# Editing a nanobody against the toxin RelE

The target is RelE, the toxin of a bacterial toxin-antitoxin addiction module.

Target sequence: MTSVPLWELRISKVVEKSVRRAPRPDRERLLHALDDMRQNPFTGDVARLKGEPSTFRRRVGDWRVLFDVYVSHRIVEVVAIVRRTTTTHRHR

Starting nanobody: QVQLQESGGGLVQAGGSLRLSCAASGNTSSIFFMGWYRQAPGKEREFVAGIINGRPNYADSVKGRFTISRDNAKNTVYLQMNSLKPEDTAVYYCAAVDEVNLNLYWGQGTQVTVSS

This is the structural model for those sequences.
Amino acid sequence: MTSVPLWELRISKVVEKSVRRAPRPDRERLLHALDDMRQNPFTGDVARLKGEPSTFRRRVGDWRVLFDVYVSHRIVEVVAIVRRTTTTHRHR
Amino acid sequence: QVQLQESGGGLVQAGGSLRLSCAASGNTSSIFFMGWYRQAPGKEREFVAGIINGRPNYADSVKGRFTISRDNAKNTVYLQMNSLKPEDTAVYYCAAVDEVNLNLYWGQGTQVTVSS
Repeated sequence: MTSVPLWELRISKVVEKSVRRAPRPDRERLLHALDDMRQNPFTGDVARLKGEPSTFRRRVGDWRVLFDVYVSHRIVEVVAIVRRTTTTHRHR
Repeated sequence: QVQLQESGGGLVQAGGSLRLSCAASGNTSSIFFMGWYRQAPGKEREFVAGIINGRPNYADSVKGRFTISRDNAKNTVYLQMNSLKPEDTAVYYCAAVDEVNLNLYWGQGTQVTVSS
């Protein structure tokens, strides 16, 4: 039985570009995550962002997918996809 | 506003079964998502199964072995876990999202340990 999307996923050209520029293993995981969000936006490692209405964060390896959910319209809007770069040192 | 209480965790041998329950109380009328997540030591938290408007979704690692169901009258979600593997060992968390404020609520978790 083929899956029918329940949610319309909206992503901008900027977000698409971020996905294309990701290293191949990360890009594959990000694309899988985006496809999962079309079925159910809460299928991943999701957290509610503090102090922001309607904004969630989904962790995908070293990446964070920031998104909003519009329940009445069945829309998921991906606001940003960012990589957590670990800068562990402060230079004097 | 919403409290979630898990039950049904424990120790079981590989190949065995467990049934988890999560009861929601408080202002539950607007809850549109309920689901289960798990976290093993040293690993990222992962989605296990969830339900929106009666439609279940499963992580690939549990498809065919786990079944989620929801009793709307009791505001309770169940996770039937069959053919358990040591890799299923984790703390299992119930989660819910309300449609009014999009608050994400978490239970305190229940330990599931699958021994070989």

The site on RelE spans loop residues such as W7, N40 and F42, strand residues such as R48, F56, V69 and R74, and helix residues Q39 and V71. Numbering is sequential along each chain and follows no antibody scheme.

None of these binders has been made or tested, so structures and outcomes alike are predictions. Each mutant edits the nanobody and is compared with the baseline, the best design so far.

## 1. F32N

How does F32N in CDR1 affect the bound state?

Prediction: It is greatly destabilised. The phenylalanine rests against target W7, F42 and V71, whereas the mutant has no reliable placement. A small polar amide probably suits this greasy patch poorly.

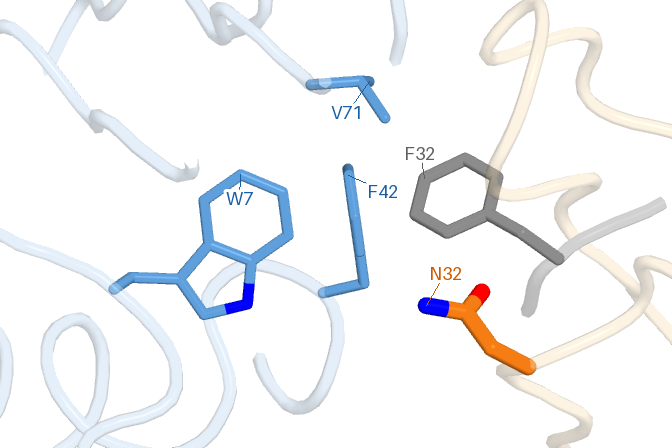
F32N is shown with the old side chain gray, the new one orange, and target W7, F42 and V71 blue. Each close-up shows one of several predicted models, with close polar atoms joined by dashes; the text counts only contacts that most of the models share.

## 2. L102I

Is the CDR3 mutant L102I worse at binding than the baseline?

Prediction: Yes, far worse. Leucine lies against target S54, F56 and V69, with a backbone hydrogen bond to R48. With isoleucine the binding mode becomes uncertain. Both are hydrophobic, so side-chain shape likely matters.

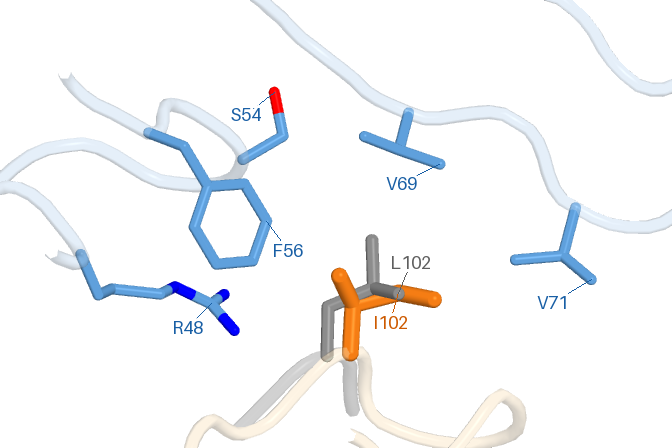
L102I is shown beside target R48, S54, F56, V69 and V71.

## 3. N53V, R55G and L102K

Do N53V and R55G in CDR2, with L102K, push affinity up or down?

Prediction: Down. V53 improves contact with target R74, but glycine gives up hydrogen bonds to target Q39 and the V4 backbone, plus contact with L6. K102 loses target V69. These losses may outweigh the gains, though no edit is isolated.

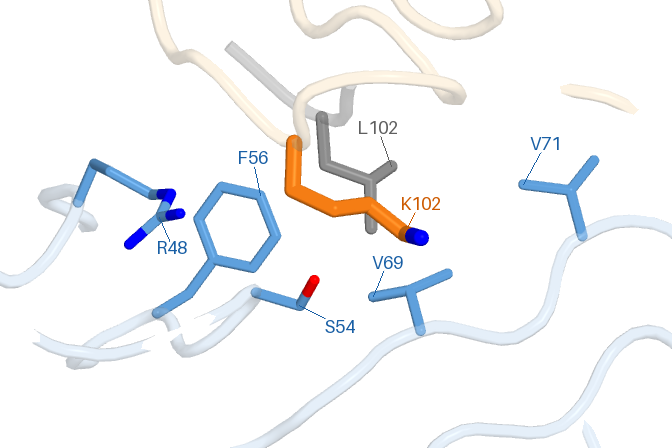
L102K is shown near target R48, S54, F56 and V69.

## 4. F33L

What does F33L in CDR1 do to the bound state?

Prediction: It destabilises it severely. The baseline's ring packs against target F42, and with leucine no dependable complex emerges. This suggests that hydrophobicity alone cannot replace the contact between rings.

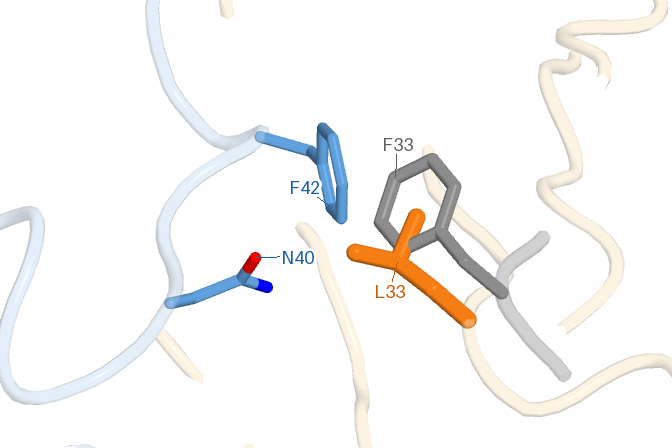
F33L is shown with target N40 and F42.

## 5. G50L and V97I

Does combining G50L in CDR2 with V97I in CDR3 make binding worse?

Prediction: Yes, much worse. In the baseline, G50 grazes target N40 and V97 meets target F42. The mutant cannot be placed reliably. Both edits add bulk, so crowding by either is plausible.

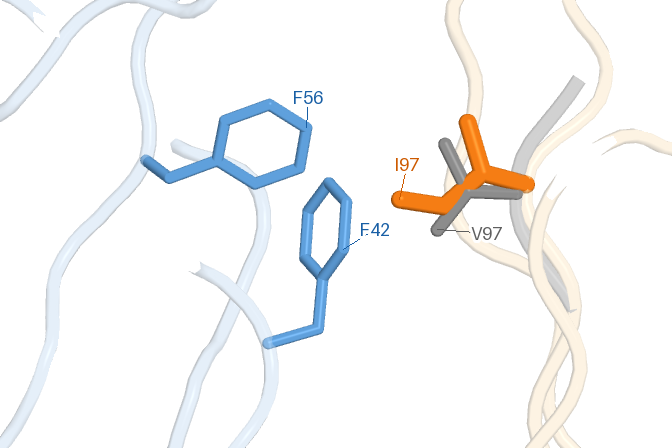
V97I is overlaid on the baseline's pose, beside target F42 and F56.

## 6. F33L and I52Q

Which way do F33L and I52Q move affinity?

Prediction: Sharply down. Binder F33 normally contacts target F42, while I52 in CDR2 touches target W7, N40 and F42. The mutant's placement is uncertain. F33L alone is already damaging, so the glutamine's effect is unknown.

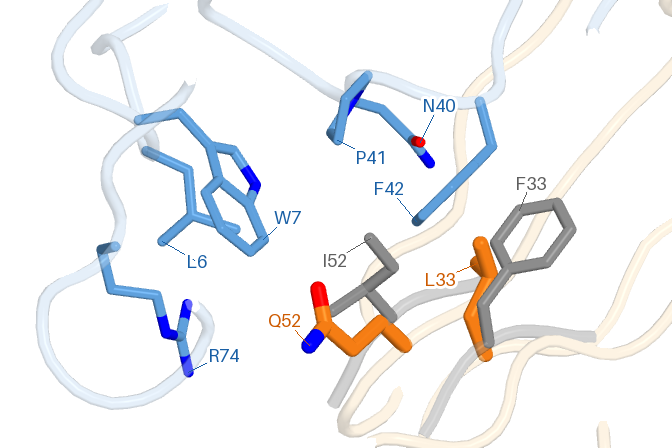
I52Q and F33L are overlaid on the baseline's pose, near target W7, N40 and F42.

## 7. F33Y

How would you characterise the impact of F33Y on the bound state?

Prediction: It is stabilised, and this mutant becomes the baseline. Tyrosine keeps a ring against target F42 and adds a hydroxyl. Elsewhere, binder F47 loses target F42, and binder R55 loses its hydrogen bond to target V4. These contacts do not explain the gain.

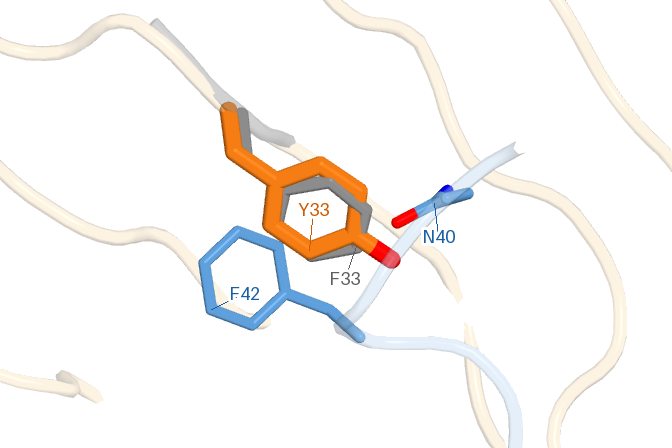
F33Y is shown with target N40 and F42.

## 8. F32M, N53Y and R55T

Is the mutant with F32M, N53Y and R55T a worse binder?

Prediction: No, it is better, and all three edits carry forward. M32 keeps target F42 and V71 but loses W7. Y53 rests against target R74, which asparagine only skims, and T55 retains target L6. The broader contact at 53 may help, but the credit cannot be separated.

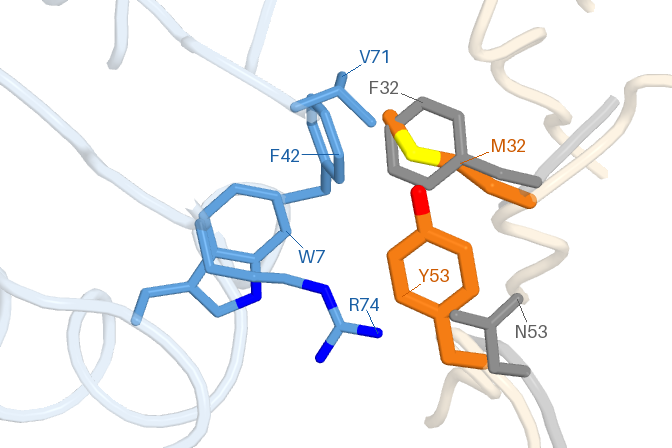
F32M and N53Y are shown among target W7, F42, V71 and R74.

## 9. Y33S, Y53I and L104I

Do Y33S, Y53I and L104I raise or lower affinity?

Prediction: They lower it greatly. The baseline sets Y33 against target N40 and F42, Y53 against target R74, and CDR3's L104 along target V46, A47 and R48. No trustworthy arrangement remains, perhaps because two rings disappear, although the reshaped 104 could contribute.

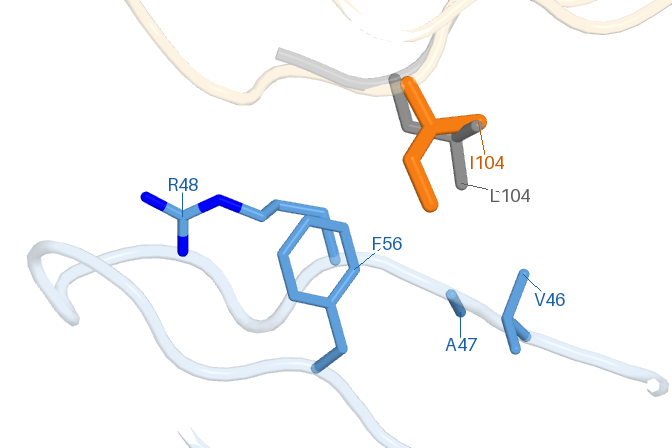
L104I is overlaid on the baseline's pose, beside target V46, A47, R48 and F56.

## 10. Y53W and N101R

How does the bound state respond to Y53W and the CDR3 edit N101R?

Prediction: It is stabilised, and both edits join the baseline. Tryptophan keeps target R74 and also reaches W7 and V71, plausibly burying more hydrophobic surface. R101 makes a backbone hydrogen bond to target R48, which asparagine only brushes. Either edit could supply the gain.

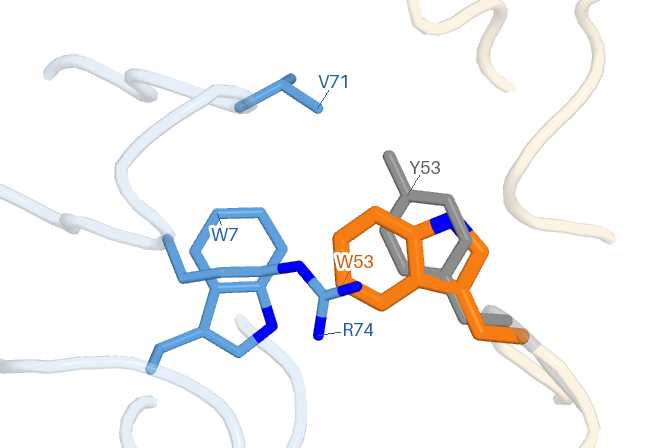
Y53W is shown with target W7, V71 and R74.

## 11. T55R

Is T55R worse at binding than the baseline?

Prediction: No, it is about equivalent, and threonine stays. Arginine keeps the contact with target L6 and adds hydrogen bonds to target S3, Q39 and the V4 backbone. The cost of desolvating and ordering a long side chain may offset them.

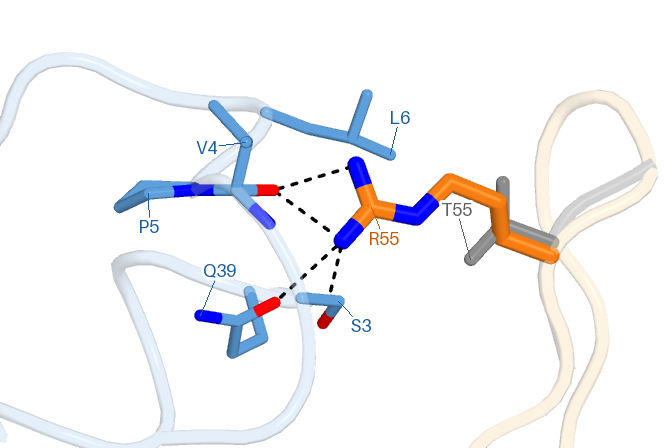
T55R is shown near target S3, V4, L6 and Q39.

## 12. Y33S and I52T

Does affinity rise or fall with Y33S and I52T?

Prediction: It falls steeply. In this baseline, Y33 touches target N40 and F42 and hydrogen-bonds to the F42 backbone, while I52 covers target W7, N40 and F42. The mutant has no convincing fit, possibly because small polar replacements leave this patch uncovered.

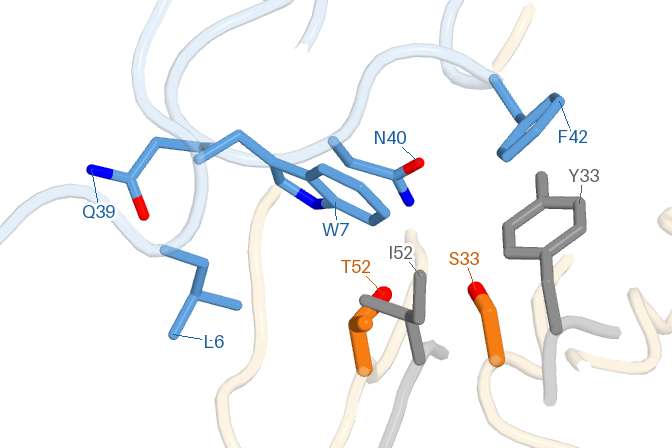
I52T and Y33S are shown near target W7, N40 and F42.

## 13. I52F and L102F

What impact do I52F and L102F have on the bound state?

Prediction: It is strongly destabilised. F52 keeps target W7 and F42 but trades N40 for P41 and V76. F102 loses target S54 while adding packing against R48, T55 and V71. Other contacts shift too, suggesting that the added bulk disturbs the fit.

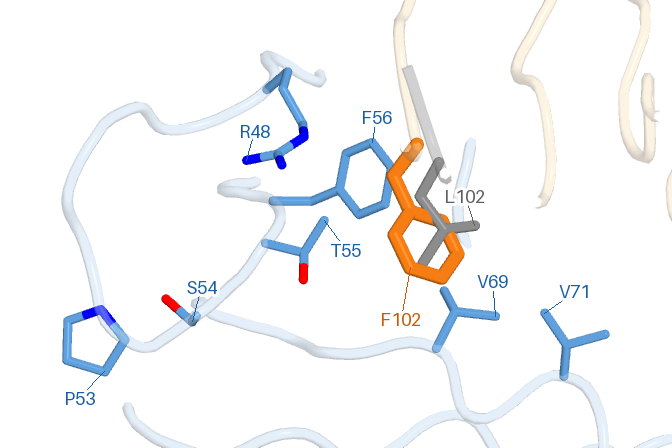
L102F is shown among target R48, T55, F56, V69 and V71.

## 14. R101T

Does R101T make the nanobody a poorer binder?

Prediction: No, it is roughly equal, and arginine stays. The backbone hydrogen bond to target R48 gives way to a glancing contact. That bond therefore seems dispensable, which points to W53 as the likelier source of the gain in mutant 10.

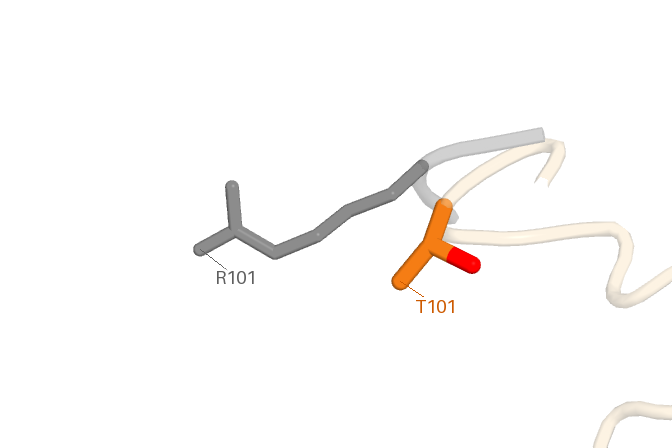
R101T is shown with no target residue close enough to draw.

## 15. L102R

Does L102R push affinity up or down?

Prediction: Far down. Arginine keeps target F56 and V69, reaches V71 and hydrogen-bonds to the V69 backbone. However, it loses target S54 and leucine's backbone bond to R48. Placing a charge in this largely hydrophobic patch is probably costly.

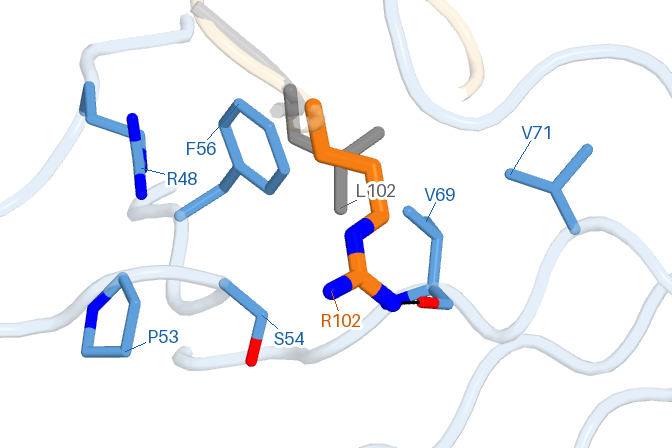
L102R is shown near target R48, S54, F56, V69 and V71.

## 16. Y33L and T55M

How do Y33L and T55M affect the bound state?

Prediction: It is heavily destabilised. The baseline has Y33 against target N40 and F42 and T55 against target L6, but the mutant's position is unresolved. Leucine at 33 is the likelier cause, given mutant 4.

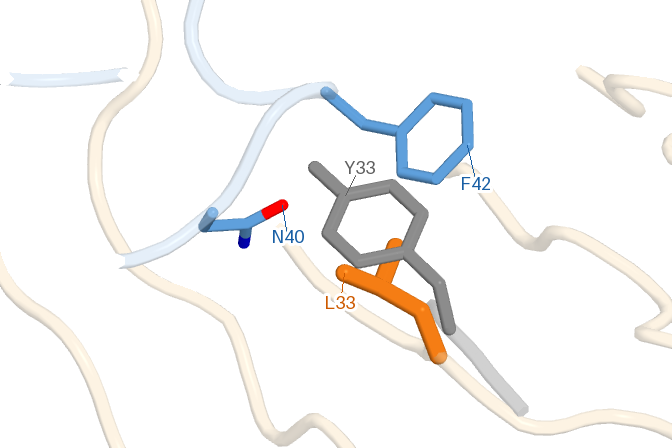
Y33L is shown with target N40 and F42.

## 17. I52L, T55E and L104A

Is binding worse with I52L, T55E and L104A?

Prediction: Yes, by a wide margin. The edits reshape the side chain facing target W7, N40 and F42, put a charge by target L6, and shorten the one along target V46 to R48. Without a credible model of the complex, their effects cannot be told apart.

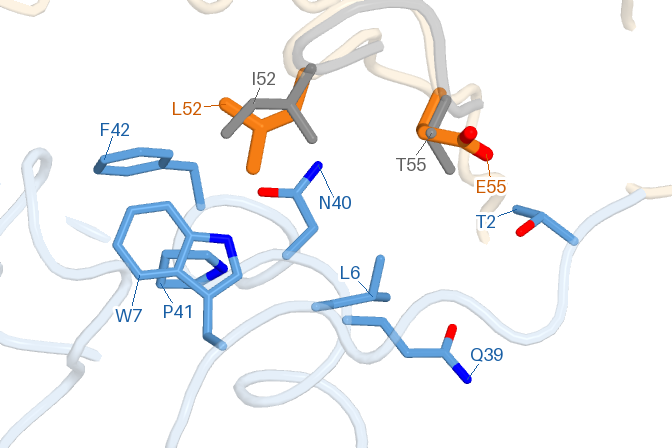
I52L and T55E are shown near target L6, W7, N40 and F42.

## 18. V97I, R101K and L102I

In which direction do V97I, R101K and L102I shift affinity?

Prediction: Steeply down. I97 keeps target F42 and adds F56, while K101 loses the backbone bond to target R48. I102 exchanges target S54 and V69 for V71. L102I is the main suspect, since it is damaging alone.

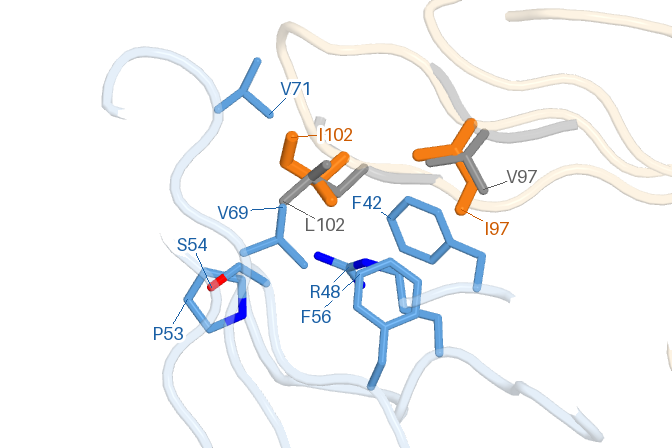
L102I and V97I are shown among target F42, S54, F56, V69 and V71.

## 19. L102F

What does L102F alone do to the bound state?

Prediction: It destabilises it greatly. Phenylalanine retains leucine's backbone bond to target R48 and its contacts with S54, F56 and V69, and adds V71. The contacts do not account for the loss, though the ring may be too bulky.

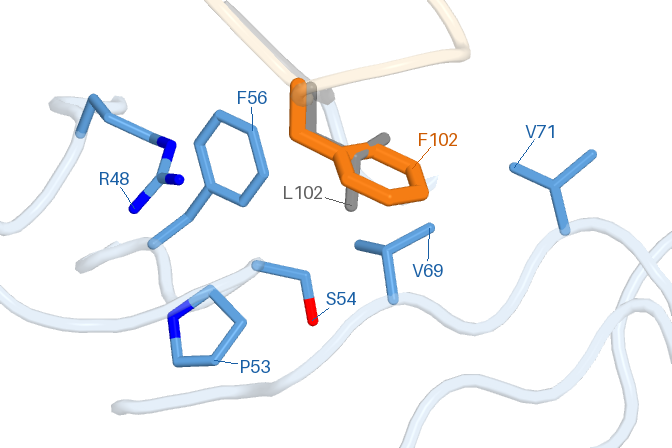
L102F is shown beside target R48, S54, F56, V69 and V71.

## What does RelE want from a binder?

The best design is mutant 10, predicted to bind far better than the start through a confidently modelled interface. Relative to the start, it carries F32M, F33Y, N53W, R55T and N101R.

Final sequence: QVQLQESGGGLVQAGGSLRLSCAASGNTSSIMYMGWYRQAPGKEREFVAGIIWGTPNYADSVKGRFTISRDNAKNTVYLQMNSLKPEDTAVYYCAAVDEVRLNLYWGQGTQVTVSS

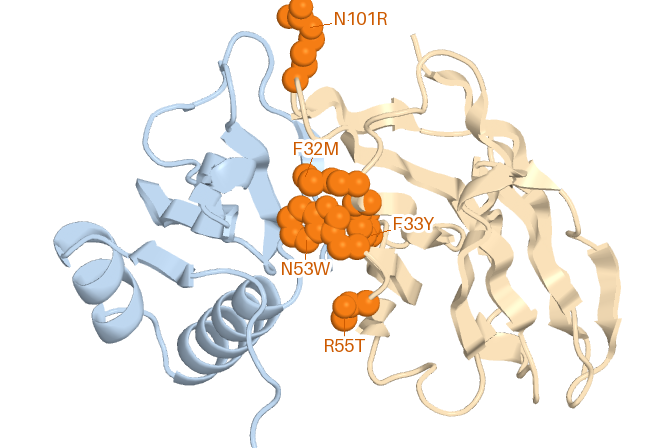
The final complex shows the target in pale blue and the binder in pale orange, with side chains that differ from the start as orange spheres.

The predictions favor a hydrophobic cluster around target F42. Binder position 33 does best with an aromatic ring, tyrosine ahead of phenylalanine, and position 32 accepts methionine or phenylalanine. Binder I52 and V97 complete the cluster, while tryptophan at 53 extends coverage to target W7, V71 and R74.

Against target S54, F56 and V69, the predictions favor leucine at binder position 102 over every replacement tried. Binder G50, I52, V97 and L104 also seem worth keeping, although they are edited only in combinations. Binder positions 55 and 101 each accept arginine or threonine. The unedited framework adds modelled polar contacts, including a hydrogen bond from Y37 to the backbone of target F42 and a salt bridge from R45 to target D45.

The predictions argue against asparagine at binder position 32, losing the ring at 33, and changing the branching, bulk or charge at 102. Extra contacts alone do not ensure better predicted binding.